The target is a dehydratase from Gammaproteobacteria, or possibly one domain of it, with this sequence: MKKNITELSVGDELGISPWFRVDQERIDAFADVTGDHQWIHVDRIRASQESPFGTTIAHGFLTTTLMPSMFYDMIDIDSETMTLLNYGTDKIRFLEPVRSGDEIRYKIKVEDRQQKASGTLFSFGCEVEIHGREKPAMVAIFLMLLV

The starting design is an antibody Fv, numbered sequentially along each chain: VH: EVQLVQSGAEVKKPGASVKVSCKASGYTFTDYYMYWVRQAPGQGLEWIGEIDPKNGETNFNEKFKSRATLTVDTSTSTAYLELSSLRSEDTAVYYCARYFGTSYWGQGTLVTVSS VL: DIQMTQSPSSLSASVGDRVTITCKASQNIGIYLAWFQQKPGKAPKGLIYSADFLVSGVPSRFSGSGSGTDFTLTISSLQPEDFATYYCQQDLQIPYTFGQGTKVEIK

Computed backbone of the complex, before any changes:
């Protein structure tokens, strides 16, 4: 059962998303949208021959930008009376590459909650797991402002 | 609590085979690879291979590929290493682990190969 | 195979000392380097992965640095529980390979 955003306390674990497969089509679309066509992401033949990973890998920021859709599946918010705005990040570390065809999932918890004149500022800890691997793909803090 | 519990010590003759079990509990067995390493007495660590319990896919250190078999039984959350054509230099403690960089290791299984 | 060479093979130190252990890879491994601690009769315990990322629960006196071929584990102020053997390991490509170990002993 989703928690309402107004009921969140520091230390609350929002949950773990379903496994999500990151395929080459999605990586290519992200490359097109951002203009980042580095060969390690989009050149399957060269990656199979020259990459130490043996295949193409997702952009680190593709993993980052998937977080909101996973987050909104874990939380309930009254969009008629409230808006949750991206405020920033404190840190993002990319630790294990997400290979084309890997499955990833998002673990999210409340790290901090701060009342400001402009609204409630939440810090959400996010750890992205890759199926089979203990090392996370990403560890990050997302800052969101509830107005 | 995550636990990996291995089968007991084994004594084998050269040319025999050994099968070491690793029973997992406290987590979803099919979510994580299982790794196998060994450590000969007074020596460092040597990676043997890994298995994905979800589909049974394996990767091996080429040194062991012809003699090692990795399997899983998902109904009992148990991984197995079988090493055949044993030699005296195969004497070692054999470990299972979810990843080398954590405390999720089995307690080790001593396999002694002597004539 | 990628060879991992540690220096020194052993060292003696006192509680409170700053200890530095180095690890050299035979080829560029990027940041794909982990550090482990092992005490006699025990399984290894992870300290650091991805060259400088501390495993959860590991004390902050442990730190890692380096990339490419040259890596360092530092213990800023050695504690009694830190007397152990330390290993580096590359996880860029199979076979995953380990350094020969560095034994840290009490002086």
């Amino acid at each position: 059962m989703k928690k309402n955003i107004t009921e969140l306390s520091v230390g609350d674990e929002l949950g773990i998303s379903p496994w999500f497969r990151v395929d080459q089509e999605r990586i290519d679309a992200f490359a097109d949208v951002t203009g980042d066509h580095q060969w390690i992401h989009v050149d399957r033949i060269r990656a199979s021959q020259e990459s130490p990973f043996g295949t193409t890998i997702a952009h680190g920021f593709l993993t980052t930008t998937l977080m909101p859709s996973m987050f909104y599946d874990m939380i309930d918010i009254d969009s008629e009376t409230m808006t949750l705005l991206n405020y920033g990040t404190d840190k993002i570390r990319f630790l294990e590459p997400v290979r084309s065809g890997d499955e990833i999932r998002y673990k999210i918890k409340v790290e901090d909650r701060q009342q400001k004149a402009s609204g409630t500022l939440f810090s959400f800890g996010c750890e992205v797991e890759i199926h089979g691997r203990e090392k996370p793909a990403m560890v990050a803090i997302f800052l969101m402002l509830l107005v | 609590e995550v636990q990996l519990v291995q089968s007991g010590a084994e004594v084998k003759k050269p040319g025999a085979s050994v099968k070491v079990s690793c029973k997992a509990s406290g987590y979803t067995f099919t979510d994580y690879y299982m790794y196998w390493v060994r450590q000969a007495p007074g020596q460092g660590l040597e990676w043997i291979g890994e298995i994905d319990p979800k589909n049974g896919e394996t990767n091996f250190n080429e040194k062991f590929k012809s003699r090692a078999t990795l399997t899983v039984d998902t109904s009992t959350s148990t991984a197995y290493l079988e090493l055949s054509s044993l030699r005296s230099e195969d004497t070692a403690v054999y470990y299972c682990a979810r990843y080398f960089g954590t405390s999720y290791w089995g307690q080790g299984t001593l396999v002694t190969v002597s004539s | 195979d990628i060879q991992m060479t540690q220096s020194p093979s052993s060292l003696s130190a006192s509680v409170g000392d700053r200890v530095t252990i180095t690890c050299k890879a035979s080829q560029n491994i990027g940041i794909y380097l982990a550090w482990f601690q092992q005490k006699p009769g025990k399984a290894p315990k992870g300290l650091i992965y991805s060259a400088d990322f501390l495993v959860s629960g590991v004390p902050s006196r442990f730190s890692g640095s380096g990339s490419g071929t040259d890596f360092t584990l530092t213990i800023s102020s050695l504690q009694p529980e830190d007397f152990a053997t330390y290993y580096c390991q590359q996880d860029l490509q199979i076979p995953y390979t380990f350094g020969q170990g560095t034994k840290v002993e009490i002086k």

Nothing here has been measured, and every structure and effect on binding is a computed prediction.

Once light-chain glycine 30 to isoleucine and phenylalanine 53 to tyrosine are introduced, the antibody is predicted to become a tighter binder. In CDR-L1, the glycine has no lasting contact, whereas the isoleucine rests against the target's Pro52 and Phe53. In CDR-L2, the tyrosine keeps the old ring's place on target Leu95 and Val139, and nearby light-chain Ser50 gains a backbone hydrogen bond to target Arg93. Added nonpolar contact is a plausible cause, although neither mutation is tested alone. Both enter the working design.

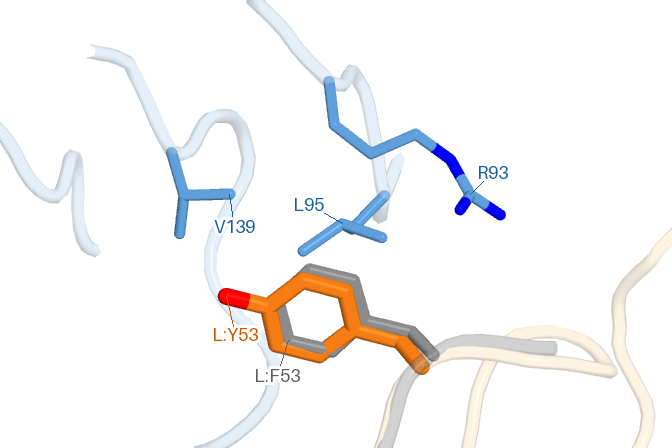
Light-chain phenylalanine 53 to tyrosine beside target Arg93, Leu95 and Val139, with the old side chain gray, the new one orange and target residues blue. These views use one predicted model apiece and draw its polar contacts as dashes; only those that persist from model to model count as bonds in the text.

If heavy-chain tyrosine 32 to proline and light-chain tyrosine 96 to glutamate were made, binding would probably be severely compromised. The CDR-H1 tyrosine lies against target Arg133, while the proline only grazes Gly132. The CDR-L3 glutamate loses its predecessor's faint contact with Arg133, and heavy-chain Tyr35 loses its hydrogen bond to the same arginine. Stripping aromatic support from this target loop may explain the decline, and the variant is set aside.

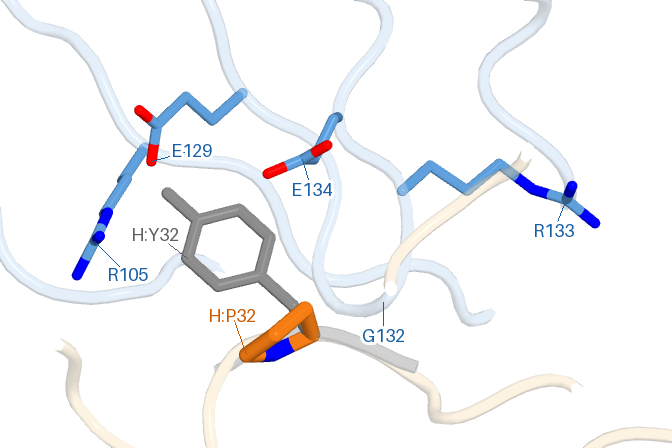
Heavy-chain tyrosine 32 to proline, with target Arg105, Glu129, Gly132, Arg133 and Glu134.

Consider light-chain isoleucine 31 to leucine and aspartate 52 to tyrosine, which together tend to worsen predicted binding. The isoleucine only brushes target Arg93 and Phe94, and the leucine holds no contact. The likelier cost is in CDR-L2, where a salt bridge to Arg93 disappears and the neutral tyrosine finds no partner. Heavy-chain Tyr35 and Tyr99 also let go of the target, although heavy-chain Phe100 reaches Lys135. Neither mutation is kept.

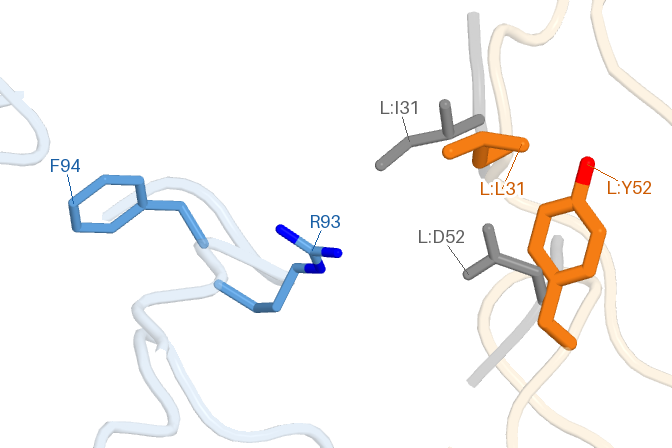
Light-chain isoleucine 31 to leucine and aspartate 52 to tyrosine, with target Arg93 and Phe94.

Between the working design and a variant carrying heavy-chain aspartate 31 to leucine and glutamate 50 to aspartate, the better predicted binder is the working design. Leucine preserves the packing against target Trp19 and the backbone bond to Gly132, but it cannot reproduce the aspartate's hydrogen bond to Trp19 or salt bridge to Arg105. In CDR-H2, the shorter acid no longer pairs with target Arg133. Lost charge pairing probably contributes, as may the contacts shed by heavy-chain Tyr35 and Tyr99.

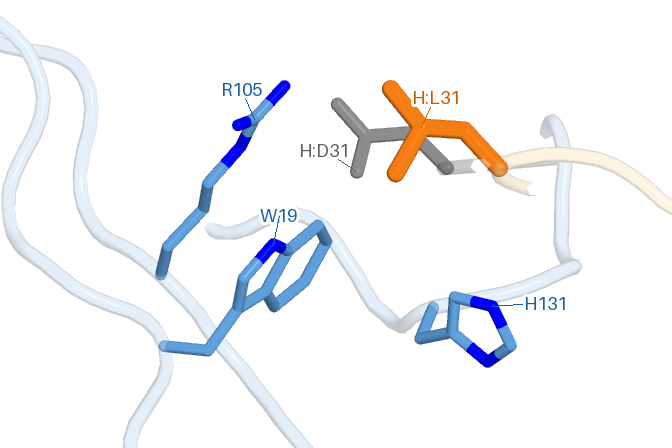
Heavy-chain aspartate 31 to leucine, with target Trp19, Arg105 and His131.

With heavy-chain tyrosine 99 to glutamine and light-chain tyrosine 53 to tryptophan in place, predicted binding stays about level. The CDR-H3 tyrosine lies along target Glu134 and Lys135 and hydrogen bonds to the lysine, whereas the glutamine leans on Arg133. The larger tryptophan still covers target Leu95 and Val139 and extends to Lys91 and Arg93. A gain may offset a loss, or both changes may matter little. The working design is unchanged.

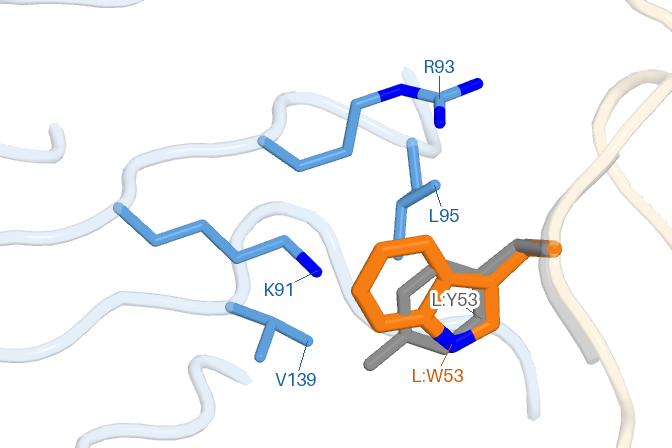
Light-chain tyrosine 53 to tryptophan, with target Lys91, Arg93, Leu95 and Val139.

Once heavy-chain tyrosine 33 to alanine and light-chain tyrosine 49 to tryptophan are introduced, the modelled antibody is neither appreciably tighter nor weaker. Alanine gives up the ring's contact with target Arg133 but retains the bond to Gly132, which runs between backbones and needs no side chain. At the framework position, tryptophan sits against target Lys135 and Pro136 as tyrosine does. These surviving contacts may account for the tolerance, but the pair is not adopted.

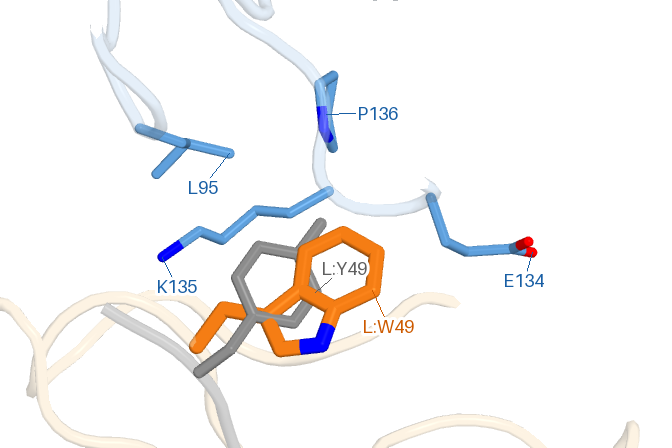
Light-chain tyrosine 49 to tryptophan, with target Leu95, Glu134, Lys135 and Pro136.

If heavy-chain tyrosine 32 to threonine and light-chain tyrosine 53 to histidine were made, binding would probably suffer badly. The small threonine loses target Arg133 and only skims Gly132 and Glu134. Heavy-chain Asp31 parts from target Trp19, and heavy-chain Tyr104 from Glu134. Since the histidine still meets target Leu95 and Val139, suspicion falls on heavy-chain position 32, where the ring may brace CDR-H1 against the target. The working design keeps both tyrosines.

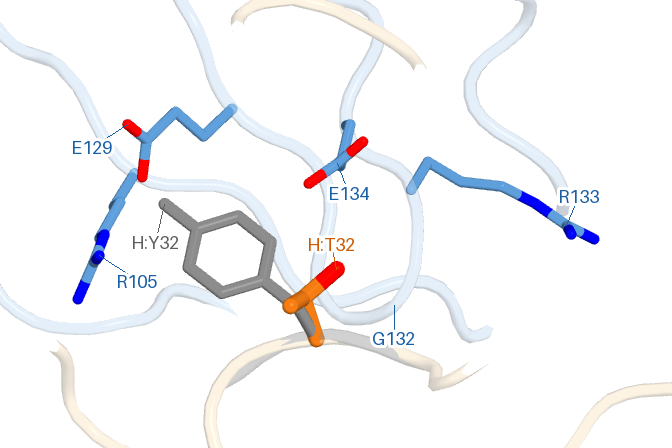
Heavy-chain tyrosine 32 to threonine, with target Arg105, Glu129, Gly132, Arg133 and Glu134.

Consider heavy-chain aspartate 31 to glutamate and light-chain tyrosine 53 to aspartate, which are predicted to worsen binding greatly. The variant has no reliable docked arrangement, so its contacts cannot explain the result. A longer acid might fit poorly between target Trp19 and Arg105, and a charge might be unwelcome against the nonpolar Leu95 and Val139. Both mutations are dropped.

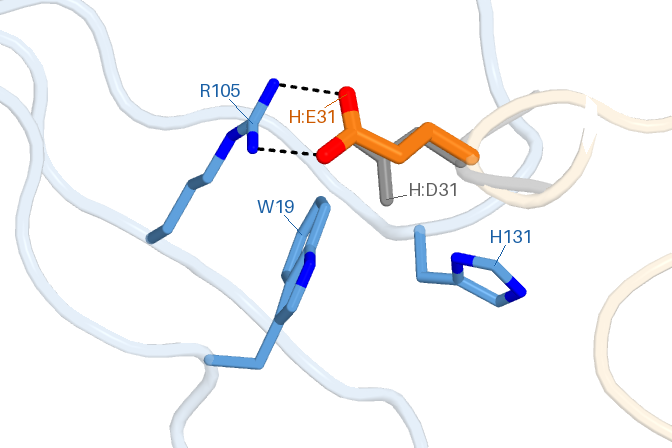
Heavy-chain aspartate 31 to glutamate, with target Trp19, Arg105 and His131.

Between the working design and a variant with light-chain serine 50 to lysine and leucine 92 to valine, predicted binding favors the working design by a wide margin. The serine hydrogen bonds to target Arg93 and the backbone of Leu95, while the CDR-L3 leucine lies against target Pro52 and Phe53. The variant cannot be placed with confidence, so any cause is conjecture. Lysine may crowd a tight site near a positive residue, and valine may have too little reach.

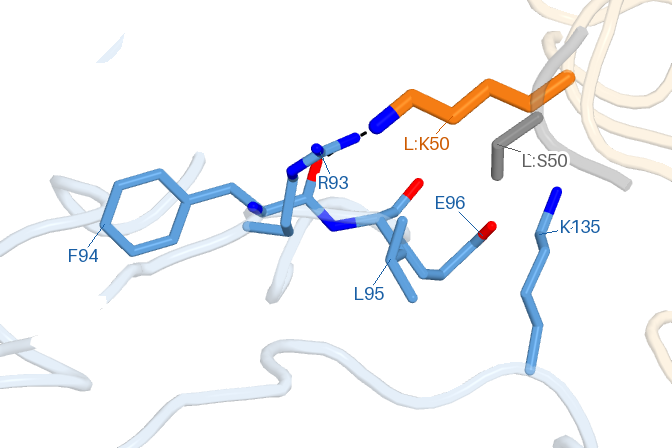
Light-chain serine 50 to lysine, with target Arg93, Phe94, Leu95, Glu96 and Lys135.

With heavy-chain tyrosine 33 to phenylalanine and light-chain tyrosine 53 to arginine in place, predicted binding falls. Phenylalanine preserves the contacts with target Gly132 and Arg133, although heavy-chain Asp31 and Tyr35 lose hydrogen bonds nearby. The arginine still touches target Leu95 but leaves Val139 and brings its positive charge close to Arg93. Repulsion and poorer nonpolar cover are plausible causes, and the variant is discarded.

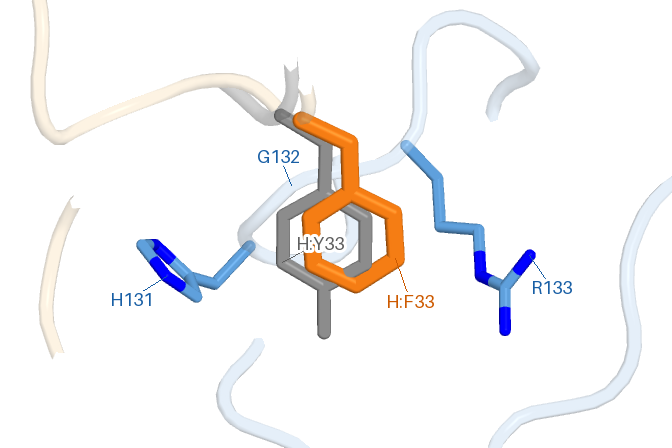
Heavy-chain tyrosine 33 to phenylalanine, with target His131, Gly132 and Arg133.

Once heavy-chain lysine 54 to arginine and tyrosine 104 to asparagine are introduced, the antibody is expected to bind more tightly. In CDR-H2, arginine maintains the salt bridge to target Glu103 and the contact with His131, which its flat guanidinium group may suit better. In CDR-H3, a ring lying against target Glu134 gives way to an amide that hydrogen bonds to it, a natural match for a carboxylate. Heavy-chain Asp31 loses a backbone bond to His131. The credit cannot be divided, and both mutations join the working design.

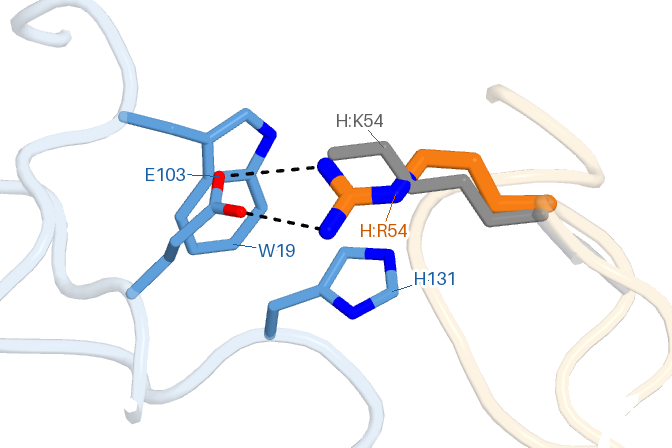
Heavy-chain lysine 54 to arginine, with target Trp19, Glu103 and His131.

If heavy-chain tyrosine 33 to threonine and light-chain aspartate 52 to tyrosine were made, binding would probably be greatly impaired. Threonine keeps its hold on target Gly132 and even adds a hydrogen bond there. The new tyrosine touches target Arg93 but sacrifices the salt bridge, while light-chain Ile30 slips off target Phe53 and heavy-chain Tyr99 off Lys135. Both variants with tyrosine at light-chain position 52 fare poorly, suggesting that Arg93 prefers a small polar partner. This one is also rejected.

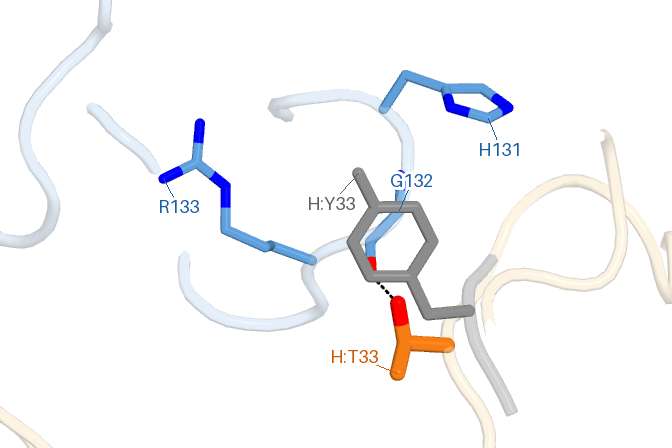
Heavy-chain tyrosine 33 to threonine, with target His131, Gly132 and Arg133.

Consider light-chain isoleucine 30 to glutamate and tyrosine 96 to serine, which tend to leave predicted binding much as it is. Glutamate makes only glancing contact with target Pro52 and Phe53, and serine loses a marginal contact with Arg133. Heavy-chain Phe100 meanwhile settles against target Glu134 and Lys135, and light-chain Asp91 no longer sits near the like-charged Glu96. These shifts may compensate, but the result cautions against crediting the isoleucine alone for the earlier gain. The working design stands.

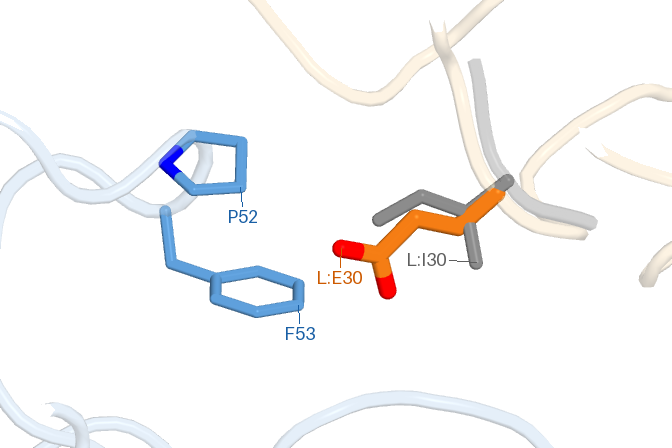
Light-chain isoleucine 30 to glutamate, with target Pro52 and Phe53.

Between the working design and a variant with heavy-chain tyrosine 99 to glutamine and light-chain tyrosine 32 to arginine, the stronger predicted binder is the working design. The glutamine leaves target Lys135 but contacts Arg133 and hydrogen bonds to the Glu134 backbone. The CDR-L1 arginine trades ring packing on target Phe53 and Pro97 for a salt bridge to Glu96, close to the positive Arg99 and Lys135. Because the glutamine is tolerated in an earlier pairing, the arginine is the likelier liability.

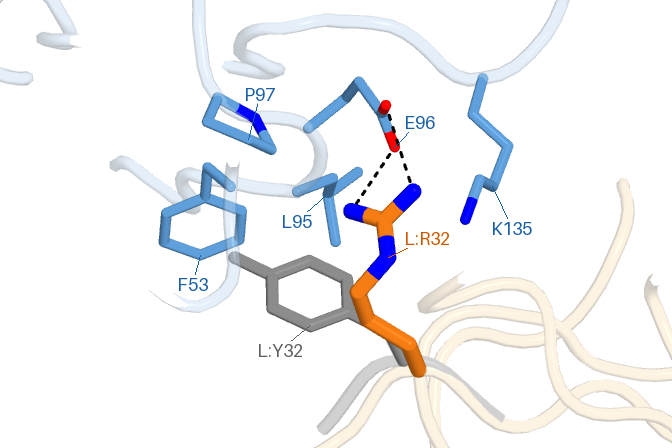
Light-chain tyrosine 32 to arginine, with target Phe53, Leu95, Glu96, Pro97 and Lys135.

With light-chain tyrosine 49 to phenylalanine and aspartate 52 to asparagine in place, computed binding stays roughly level. Phenylalanine covers target Lys135 and Pro136 without the hydroxyl, and asparagine replaces the salt bridge to Arg93 with a hydrogen bond. A ring at the first site and a compact polar group at the second appear sufficient. Neither mutation is carried forward.

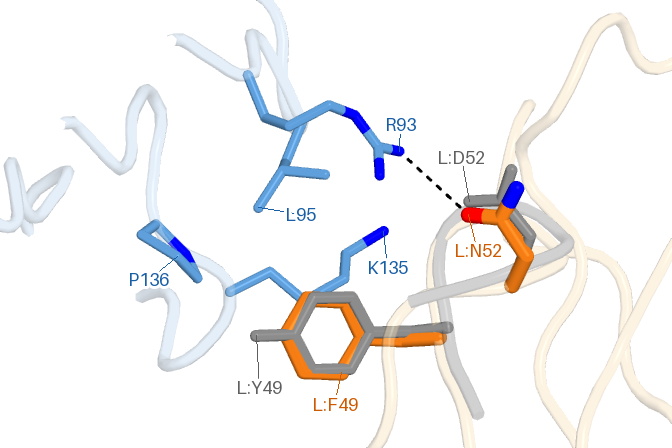
Light-chain tyrosine 49 to phenylalanine and aspartate 52 to asparagine, with target Arg93, Leu95, Lys135 and Pro136.

The best design overall combines light-chain Ile30 and Tyr53 with heavy-chain Arg54 and Asn104. It is predicted to bind far better than the starting design, with moderate confidence in the modelled interface. Its sequence is: VH: EVQLVQSGAEVKKPGASVKVSCKASGYTFTDYYMYWVRQAPGQGLEWIGEIDPRNGETNFNEKFKSRATLTVDTSTSTAYLELSSLRSEDTAVYYCARYFGTSNWGQGTLVTVSS VL: DIQMTQSPSSLSASVGDRVTITCKASQNIIIYLAWFQQKPGKAPKGLIYSADYLVSGVPSRFSGSGSGTDFTLTISSLQPEDFATYYCQQDLQIPYTFGQGTKVEIK

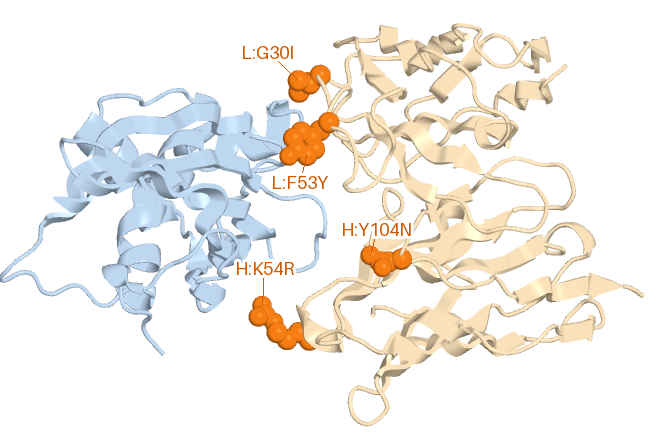
The whole final complex, with the target pale blue, the binder pale orange and the side chains that differ from the start as orange spheres.

The predictions favor a largely polar heavy-chain grip on the target loop from His131 to Lys135 and its surroundings. Heavy-chain Asp31 pairs with Arg105 and Trp19, Arg54 pairs with Glu103, and Arg98, Thr102 and Asn104 surround Glu134. Heavy-chain position 32 appears to need its tyrosine, which in the final model touches Glu134 and hydrogen bonds to Arg105 and Glu129. Position 33 holds Gly132 through its backbone and can accept alanine.

On the light chain, the predictions favor large, uncharged aromatics at position 53, over target Leu95 and Val139, and at position 49, over Lys135 and Pro136. Light-chain Tyr32 and Leu92, helped by the more replaceable Ile30, cover the target's Pro52, Phe53 and Pro97, while target Arg93 is best met by Ser50 and an aspartate or asparagine at position 52. Although paired mutations leave individual blame uncertain, the predictions argue against charge at light-chain position 53, positive residues at light-chain positions 32 and 50, tyrosine at light-chain position 52, and replacing heavy-chain Asp31 or Tyr32.